# Fitting a nanobody to the helices and strand of a Pcc1-like subunit

The surface covered by this nanobody has two parts: a helical face that mixes hydrophobic and polar side chains, and a β-strand running beside it. It belongs to the Pcc1-like subunit of the KEOPS complex from *Haloarcula vallismortis*.

Target sequence: MTAPHQTHLTAEYDSTDQARAIERSIRPEIDDIEGDRTTARLCRNGQHVELTVKATDLVALRAGINTWLTLRGVAEDSFAGLQ

Starting nanobody: QVQLVESGGGLVQAGGSLRLSCAVSGRLFSNFVVGWFRQAPGKEREFVATINWSLGVSLYADSVKGRFTISRDTAKNMVFLQMNSLKIEDTALYYCAVKNTDEDYITPLASDFDYWGQGTQVTVSS

Co-folded model of the target and the binder:
């Protein structure tokens, strides 16, 4: 019996305020990571934004992780542009 | 155009540790992905761990999570696989592989990788 594929990803930011802003930007979009073959959990610990992704196969895992990388990039760009 | 040299394989007792190294050279984007894959006799090549060079984002197969750590030394253009709490089922030929991309990207799929090393043997005995 094979357990579902799971991974834990962490991004570290320069401040707690930045990490909180990034988390708040991504959280409404979490459904873009989740799907028929993928579930996701997002949390923040201080300066770290953390994602746990579970997937039924490696193709679904790849898709979920890269969706998160895209959402993170957009959030980071939006944060930088608010200056 | 990209060259990979693995080292660090060997014979080790179950419960022991081993550190694999992969020297990466050639024309690489900053965001290239490096992975470790393994193949035991009679089995398909299996994902072990991958890392995005620039981002430092990594993925691990469930079977090695908590025991193996992938890391890189950007000054030396080296990628490492620290293998702890080794089990007999970890016995395999371990390959380093590269996908040369300039995107924020990571992948656990062997079919996504373009360049492969010759492999280094890890044998875990009881």
């Amino acid at each position: 019996m094979t357990a579902p594929h799971q991974t834990h990803l962490t991004a570290e930011y320069d401040s707690t305020d930045q990490a909180r802003a990034i988390e708040r930007s991504i959280r409404p979009e979490i459904d873009d990571i989740e799907g028929d073959r993928t579930t996701a959990r997002l949390c923040r610990n201080g300066q770290h934004v953390e994602l746990t992704v579970k997937a039924t196969d490696l193709v679904a895992l790849r898709a979920g992780i890269n969706t998160w990388l895209t959402l993170r990039g957009v959030a980071e760009d939006s944060f930088a542009g608010l200056q | 155009q990209v060259q990979l040299v693995e080292s660090g394989g060997g014979l080790v007792q179950a419960g022991g540790s081993l550190r694999l190294s992969c020297a990466v050279s050639g024309r690489l984007f900053s965001n290239f992905v490096v992975g470790w894959f393994r193949q035991a006799p009679g089995k398909e090549r299996e994902f072990v761990a991958t890392i995005n060079w620039s981002l430092g984002v990594s993925l691990y197969a469930d079977s090695v999570k908590g025991r193996f750590t992938i890391s890189r030394d950007t000054a030396k253009n080296m990628v490492f696989l620290q293998m702890n709490s080794l089990k007999i089922e970890d016995t395999a030929l371990y390959y380093c592989a590269v996908k040369n991309t300039d995107e924020d990207y990571i992948t656990p799929l062997a079919s996504d990788f373009d360049y492969w090393g010759q492999g280094t043997q890890v044998t875990v005995s009881s």

Every structure here, and every verdict on whether binding rose, fell or held, was computed rather than measured. Residues are numbered sequentially along each chain, without an antibody numbering scheme. Each mutant was built on the best design so far, called the baseline, and compared with it.

In the starting model, the nanobody's CDR3 loop lay across the helical face, where its D112 formed a salt bridge with target R62. CDR2 touched both helix and strand, and nearby framework residues hydrogen-bonded to the strand's backbone.

## CDR3 and the helical face

The first mutant, Y105S/L109K in CDR3, was predicted to be severely damaging. In the baseline, Y105 rested against target N66, and L109 against target L58, V59 and R62. Serine removed an aromatic ring, while lysine brought a positive charge toward two hydrophobic residues and an arginine. Either could explain why the mutant had no reliable binding pose.

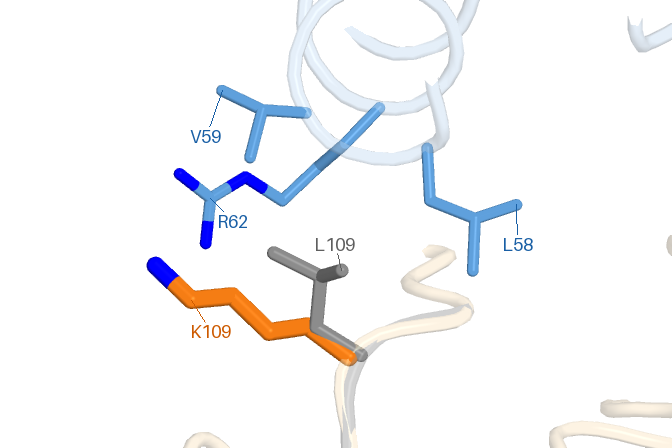
L109K beside target L58, V59 and R62, with the old side chain in gray, the new one in orange and target residues in blue. In every panel, a dashed line is a polar contact in that particular model; the text counts only contacts that most of the models share.

Y105F/T107I, in the same loop, was also predicted to be highly damaging. Position 105 kept its ring, but both it and T107, which had leaned on target R62, lost a hydroxyl group. No convincing complex emerged. Those hydroxyls may have suited the polar surroundings, or isoleucine may have been too bulky.

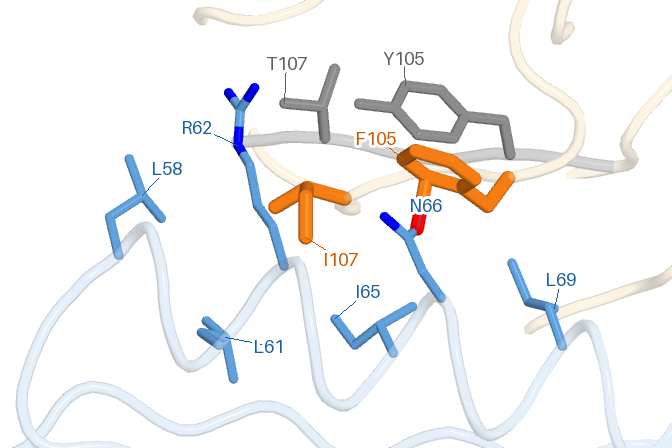
Y105F/T107I with target L58, L61, R62, I65, N66 and L69.

For P108Y/L109Q, the prediction was again strongly damaging. Both original CDR3 residues had pressed against target L58 and R62, and the mutant could not be placed with confidence. Replacing proline with a large aromatic residue could have reshaped the loop, and glutamine was probably a poor partner for the hydrophobic patch.

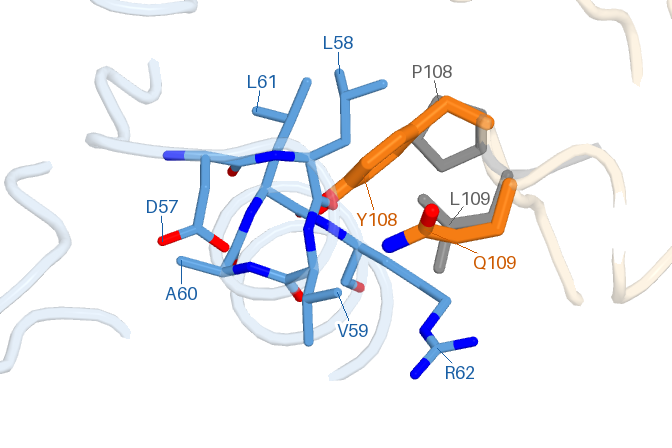
P108Y/L109Q against the target stretch from D57 to R62.

V57S/T107N, which altered CDR2 and CDR3 together, was predicted to be very damaging. V57 had only grazed target L9 and L69, while T107 had met target R62. Both replacements were more polar and may have given up useful nonpolar surface, but there was no trustworthy pose in which to check.

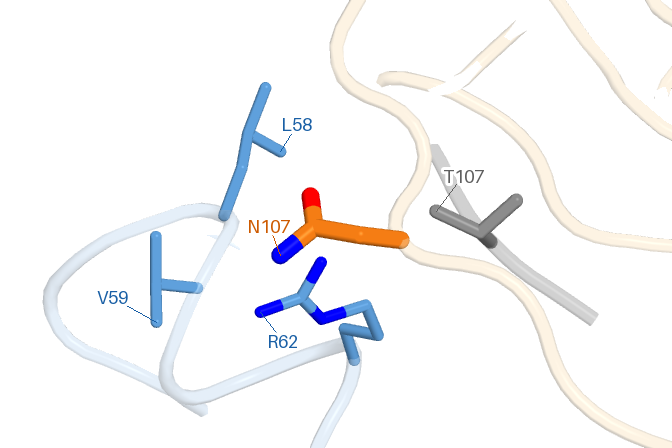
T107N near target L58, V59 and R62.

The CDR3 pair Y105H/T107Q was predicted to be severely damaging as well. Histidine and glutamine can both form hydrogen bonds, yet offering them to target N66 and R62 produced no dependable complex. Polarity alone was apparently not enough, so the shape of one or both original residues may have mattered.

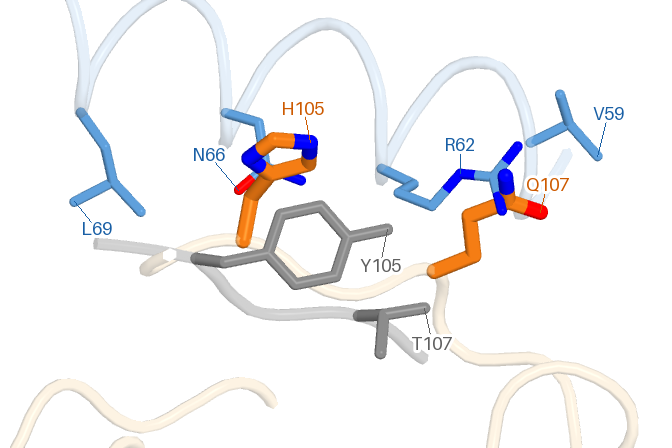
Y105H/T107Q with target V59, R62, N66 and L69.

A strongly damaging prediction followed for D104I/L109D, also in CDR3. D104 had made only glancing contact with target N66 and L69, whereas L109 had covered target L58, V59 and R62. An aspartate at 109 might in principle have paired with that arginine, but the binding pose became uncertain. Burying a charge against leucine and valine was one plausible cost.

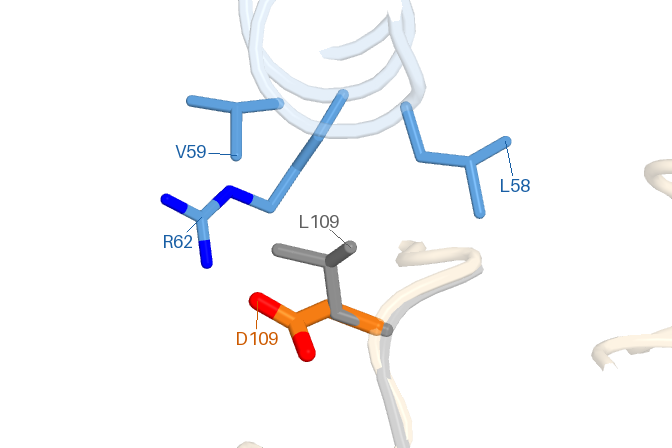
L109D beside target L58, V59 and R62.

## Where strand and helix meet

G56R/L109M, spanning CDR2 and CDR3, was predicted to be advantageous and became the new baseline. G56 had made no lasting contact. R56 lay against target E12, formed a backbone-to-backbone hydrogen bond with it, and reached target D14 with a salt bridge. M109, hydrophobic like the leucine it replaced, stayed against target L58 and R62.

The pose also shifted. Binder S58 gained a backbone hydrogen bond with target T10, while binder L55 and V57 met target R72 and W68, respectively. Contacts from binder F47 to target L58, L59 to T7, and I106 to I65 disappeared. Closer pairing with the strand and its acidic end was a plausible source of the gain, although neither substitution was tested alone.

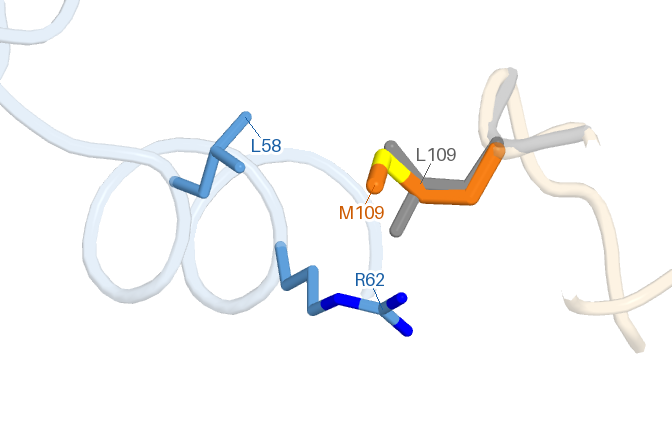
L109M with target L58 and R62.

On its own, L59D in CDR2 was predicted to be highly damaging. The leucine had nestled against target L9, and with aspartate there was no credible pose. A short, charged side chain was probably unable to replace that hydrophobic contact, and would have been costly to shield from water.

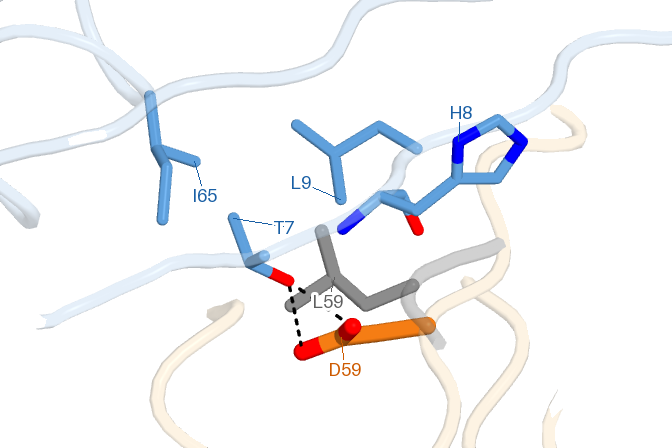
L59D near target T7, H8, L9 and I65.

The CDR3 mutant D102E/M109R was predicted to be severely damaging. Position 102 had no stable contact before or after. M109 had touched target L58 and R62, but R109 engaged nothing consistently, perhaps repelled by R62. Although binder Y105 picked up target L9, I65 and L69, target R72 lost both its contact with binder L55 and its salt bridge with binder D104. A hydrogen bond between binder Y60 and target T7 went too.

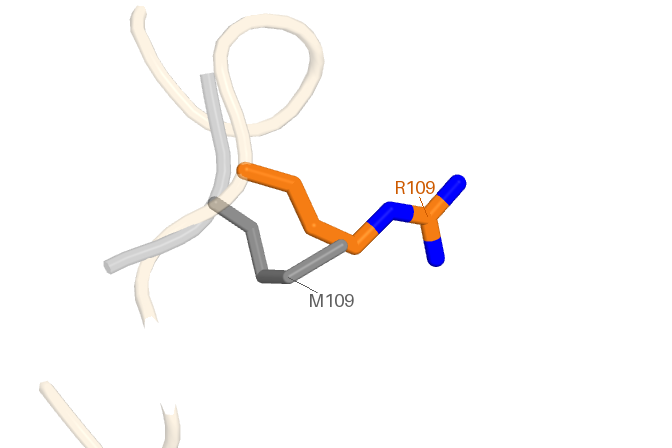
M109R, with no target residue near enough to be drawn.

V57I/P108M, with one substitution in CDR2 and one in CDR3, was predicted to be advantageous, and both were carried forward. V57 had touched target A11 and W68. Isoleucine, one carbon larger, kept these and added target L9 and R72. At 108, proline's contact with target I65 gave way to methionine's with target L61, while binder L55 slipped off target R72. Better hydrophobic filling at either substituted site could account for the result.

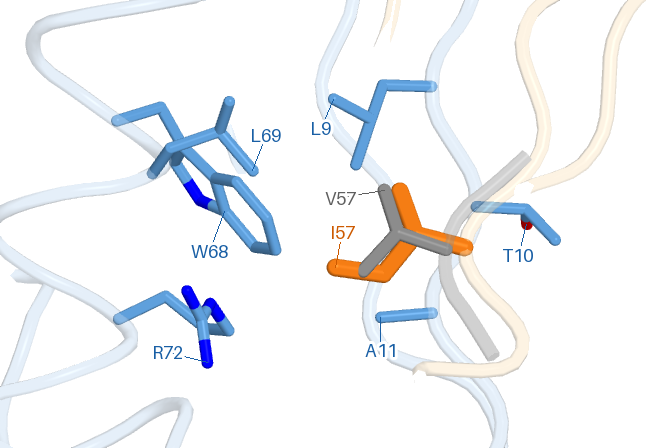
V57I among target L9, T10, A11, W68, L69 and R72.

## CDR2 along the strand

L55E/L59F was predicted to be very damaging. L55 had merely brushed target E12 and R72, and L59 had sat against target L9. The mutant found no reliable placement. Phenylalanine, though hydrophobic, may have been too large for the site, or the new glutamate may have been repelled by target E12.

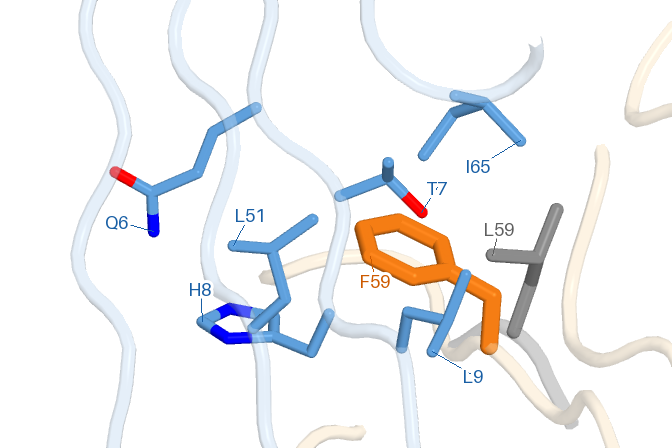
L59F with target Q6, T7, H8, L9, L51 and I65.

The prediction for R56L/S58V was likewise strongly damaging. R56 and S58 had paired their backbones with target E12 and T10, respectively. Such bonds do not require a particular side chain, yet no well-defined complex remained. Leucine could not keep the salt bridge to target D14, and valine may have crowded the paired backbones.

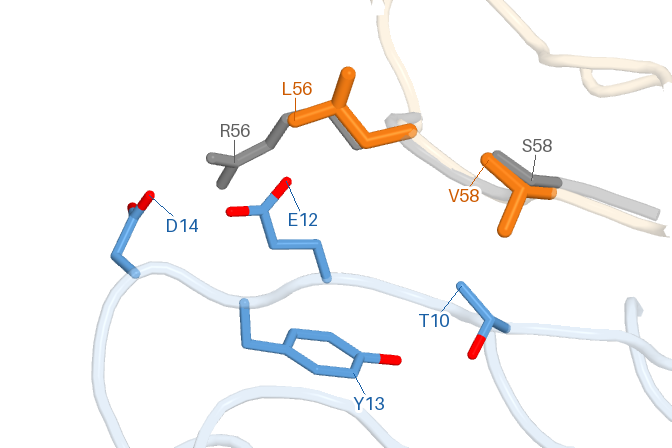
R56L/S58V beside target T10, E12, Y13 and D14.

The single substitution I57T was predicted to be severely damaging. Isoleucine had bridged L9 and A11 on the target's strand and W68 and R72 on its helix. Threonine reached only target L9 and L69, and a new contact between binder M108 and target R62 did not compensate. Both amino acids are β-branched, which suggested that size and hydrophobicity were what counted here.

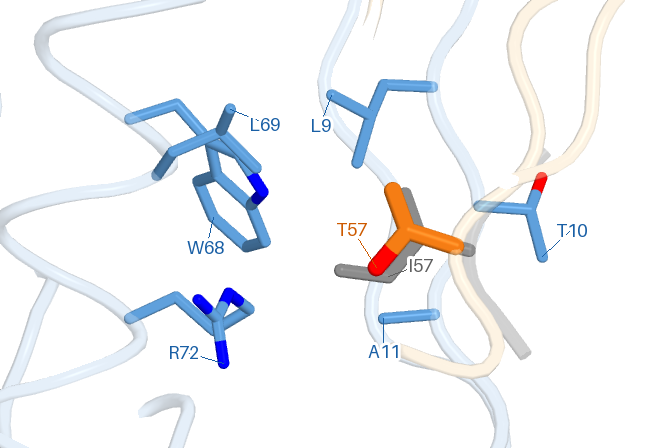
I57T among target L9, T10, A11, W68, L69 and R72.

N52K was predicted to be advantageous and joined the baseline. Neither asparagine nor lysine made steady contact with the target, so direct contacts did not explain the gain. Nearby, binder R56 added packing and a salt bridge with target E12, and binder I57 traded target W68 for L69. Lysine may have acted indirectly, by adjusting the loop or making it more positive opposite an acidic patch.

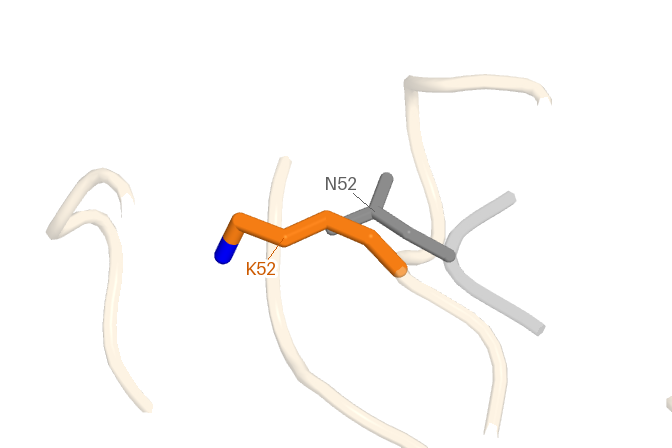
N52K, with no target residue within drawing distance.

L59S was predicted to be highly damaging. In this baseline, the leucine spanned target L9 on the strand and I65 on the helix, and serine left the pose unresolved. Because serine is uncharged, the result suggested that losing hydrophobic bulk at 59 was harmful even without the charge introduced by L59D.

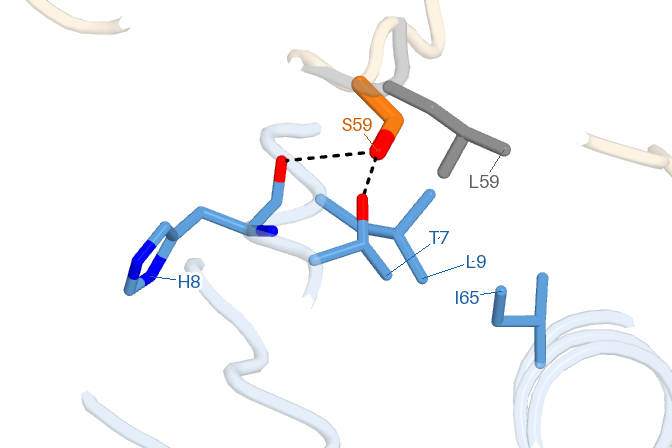
L59S near target T7, H8, L9 and I65.

S58L/I106L, which paired a CDR2 substitution with one in CDR3, was predicted to be strongly damaging. S58 had been hydrogen-bonded to the backbone of target T10. I106 had made a backbone hydrogen bond with target N66 and rested on target L69. The mutant yielded no convincing pose, perhaps because of extra bulk at 58 or altered branching at 106.

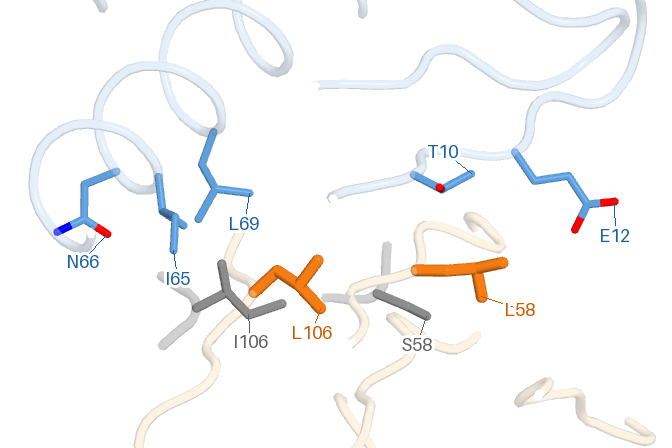
S58L/I106L with target T10, E12, I65, N66 and L69.

## The whole interface

The best design carried N52K/G56R/V57I/P108M/L109M. Together, these substitutions were predicted to be highly advantageous relative to the start, and the interface was modelled with confidence.

Final nanobody: QVQLVESGGGLVQAGGSLRLSCAVSGRLFSNFVVGWFRQAPGKEREFVATIKWSLRISLYADSVKGRFTISRDTAKNMVFLQMNSLKIEDTALYYCAVKNTDEDYITMMASDFDYWGQGTQVTVSS

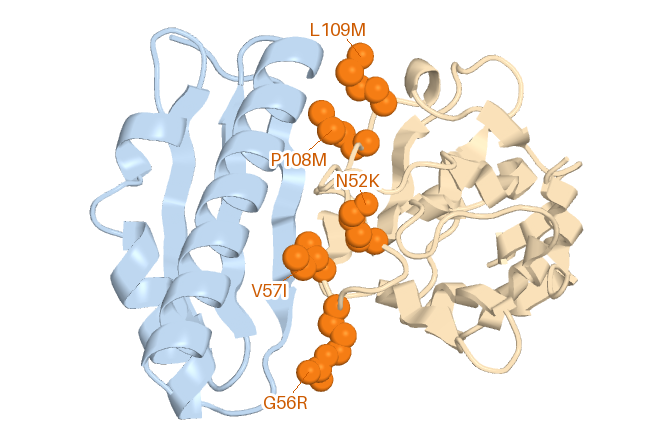
The whole final complex, with the target in pale blue, the binder in pale orange and side chains that differ from the start as orange spheres.

Between the target's strand and helix, the predictions favored sizeable aliphatic side chains: isoleucine at binder position 57 and leucine at 59, both against target L9. This was the clearest lesson, since single polar substitutions at either position were very damaging.

Along the strand, they favored backbone pairing through binder residues 56, 58 and 60, with arginine at 56 facing target E12 and D14. Lysine at 52 helped without a steady contact of its own. Both mutants that enlarged S58 fared badly, though each carried another substitution.

On the helical face, the preferred design placed methionines at 108 and 109 over target L58, V59, L61 and R62. It retained binder Y105 and I106 beside target N66, and had salt bridges from binder D104 to target R72 and from binder D112 to target R62. The CDR3 evidence came entirely from paired substitutions, so it is less specific. Within that limit, the predictions favored leaving positions 104 to 107 as they were and keeping 109 hydrophobic, avoiding polar or charged side chains there.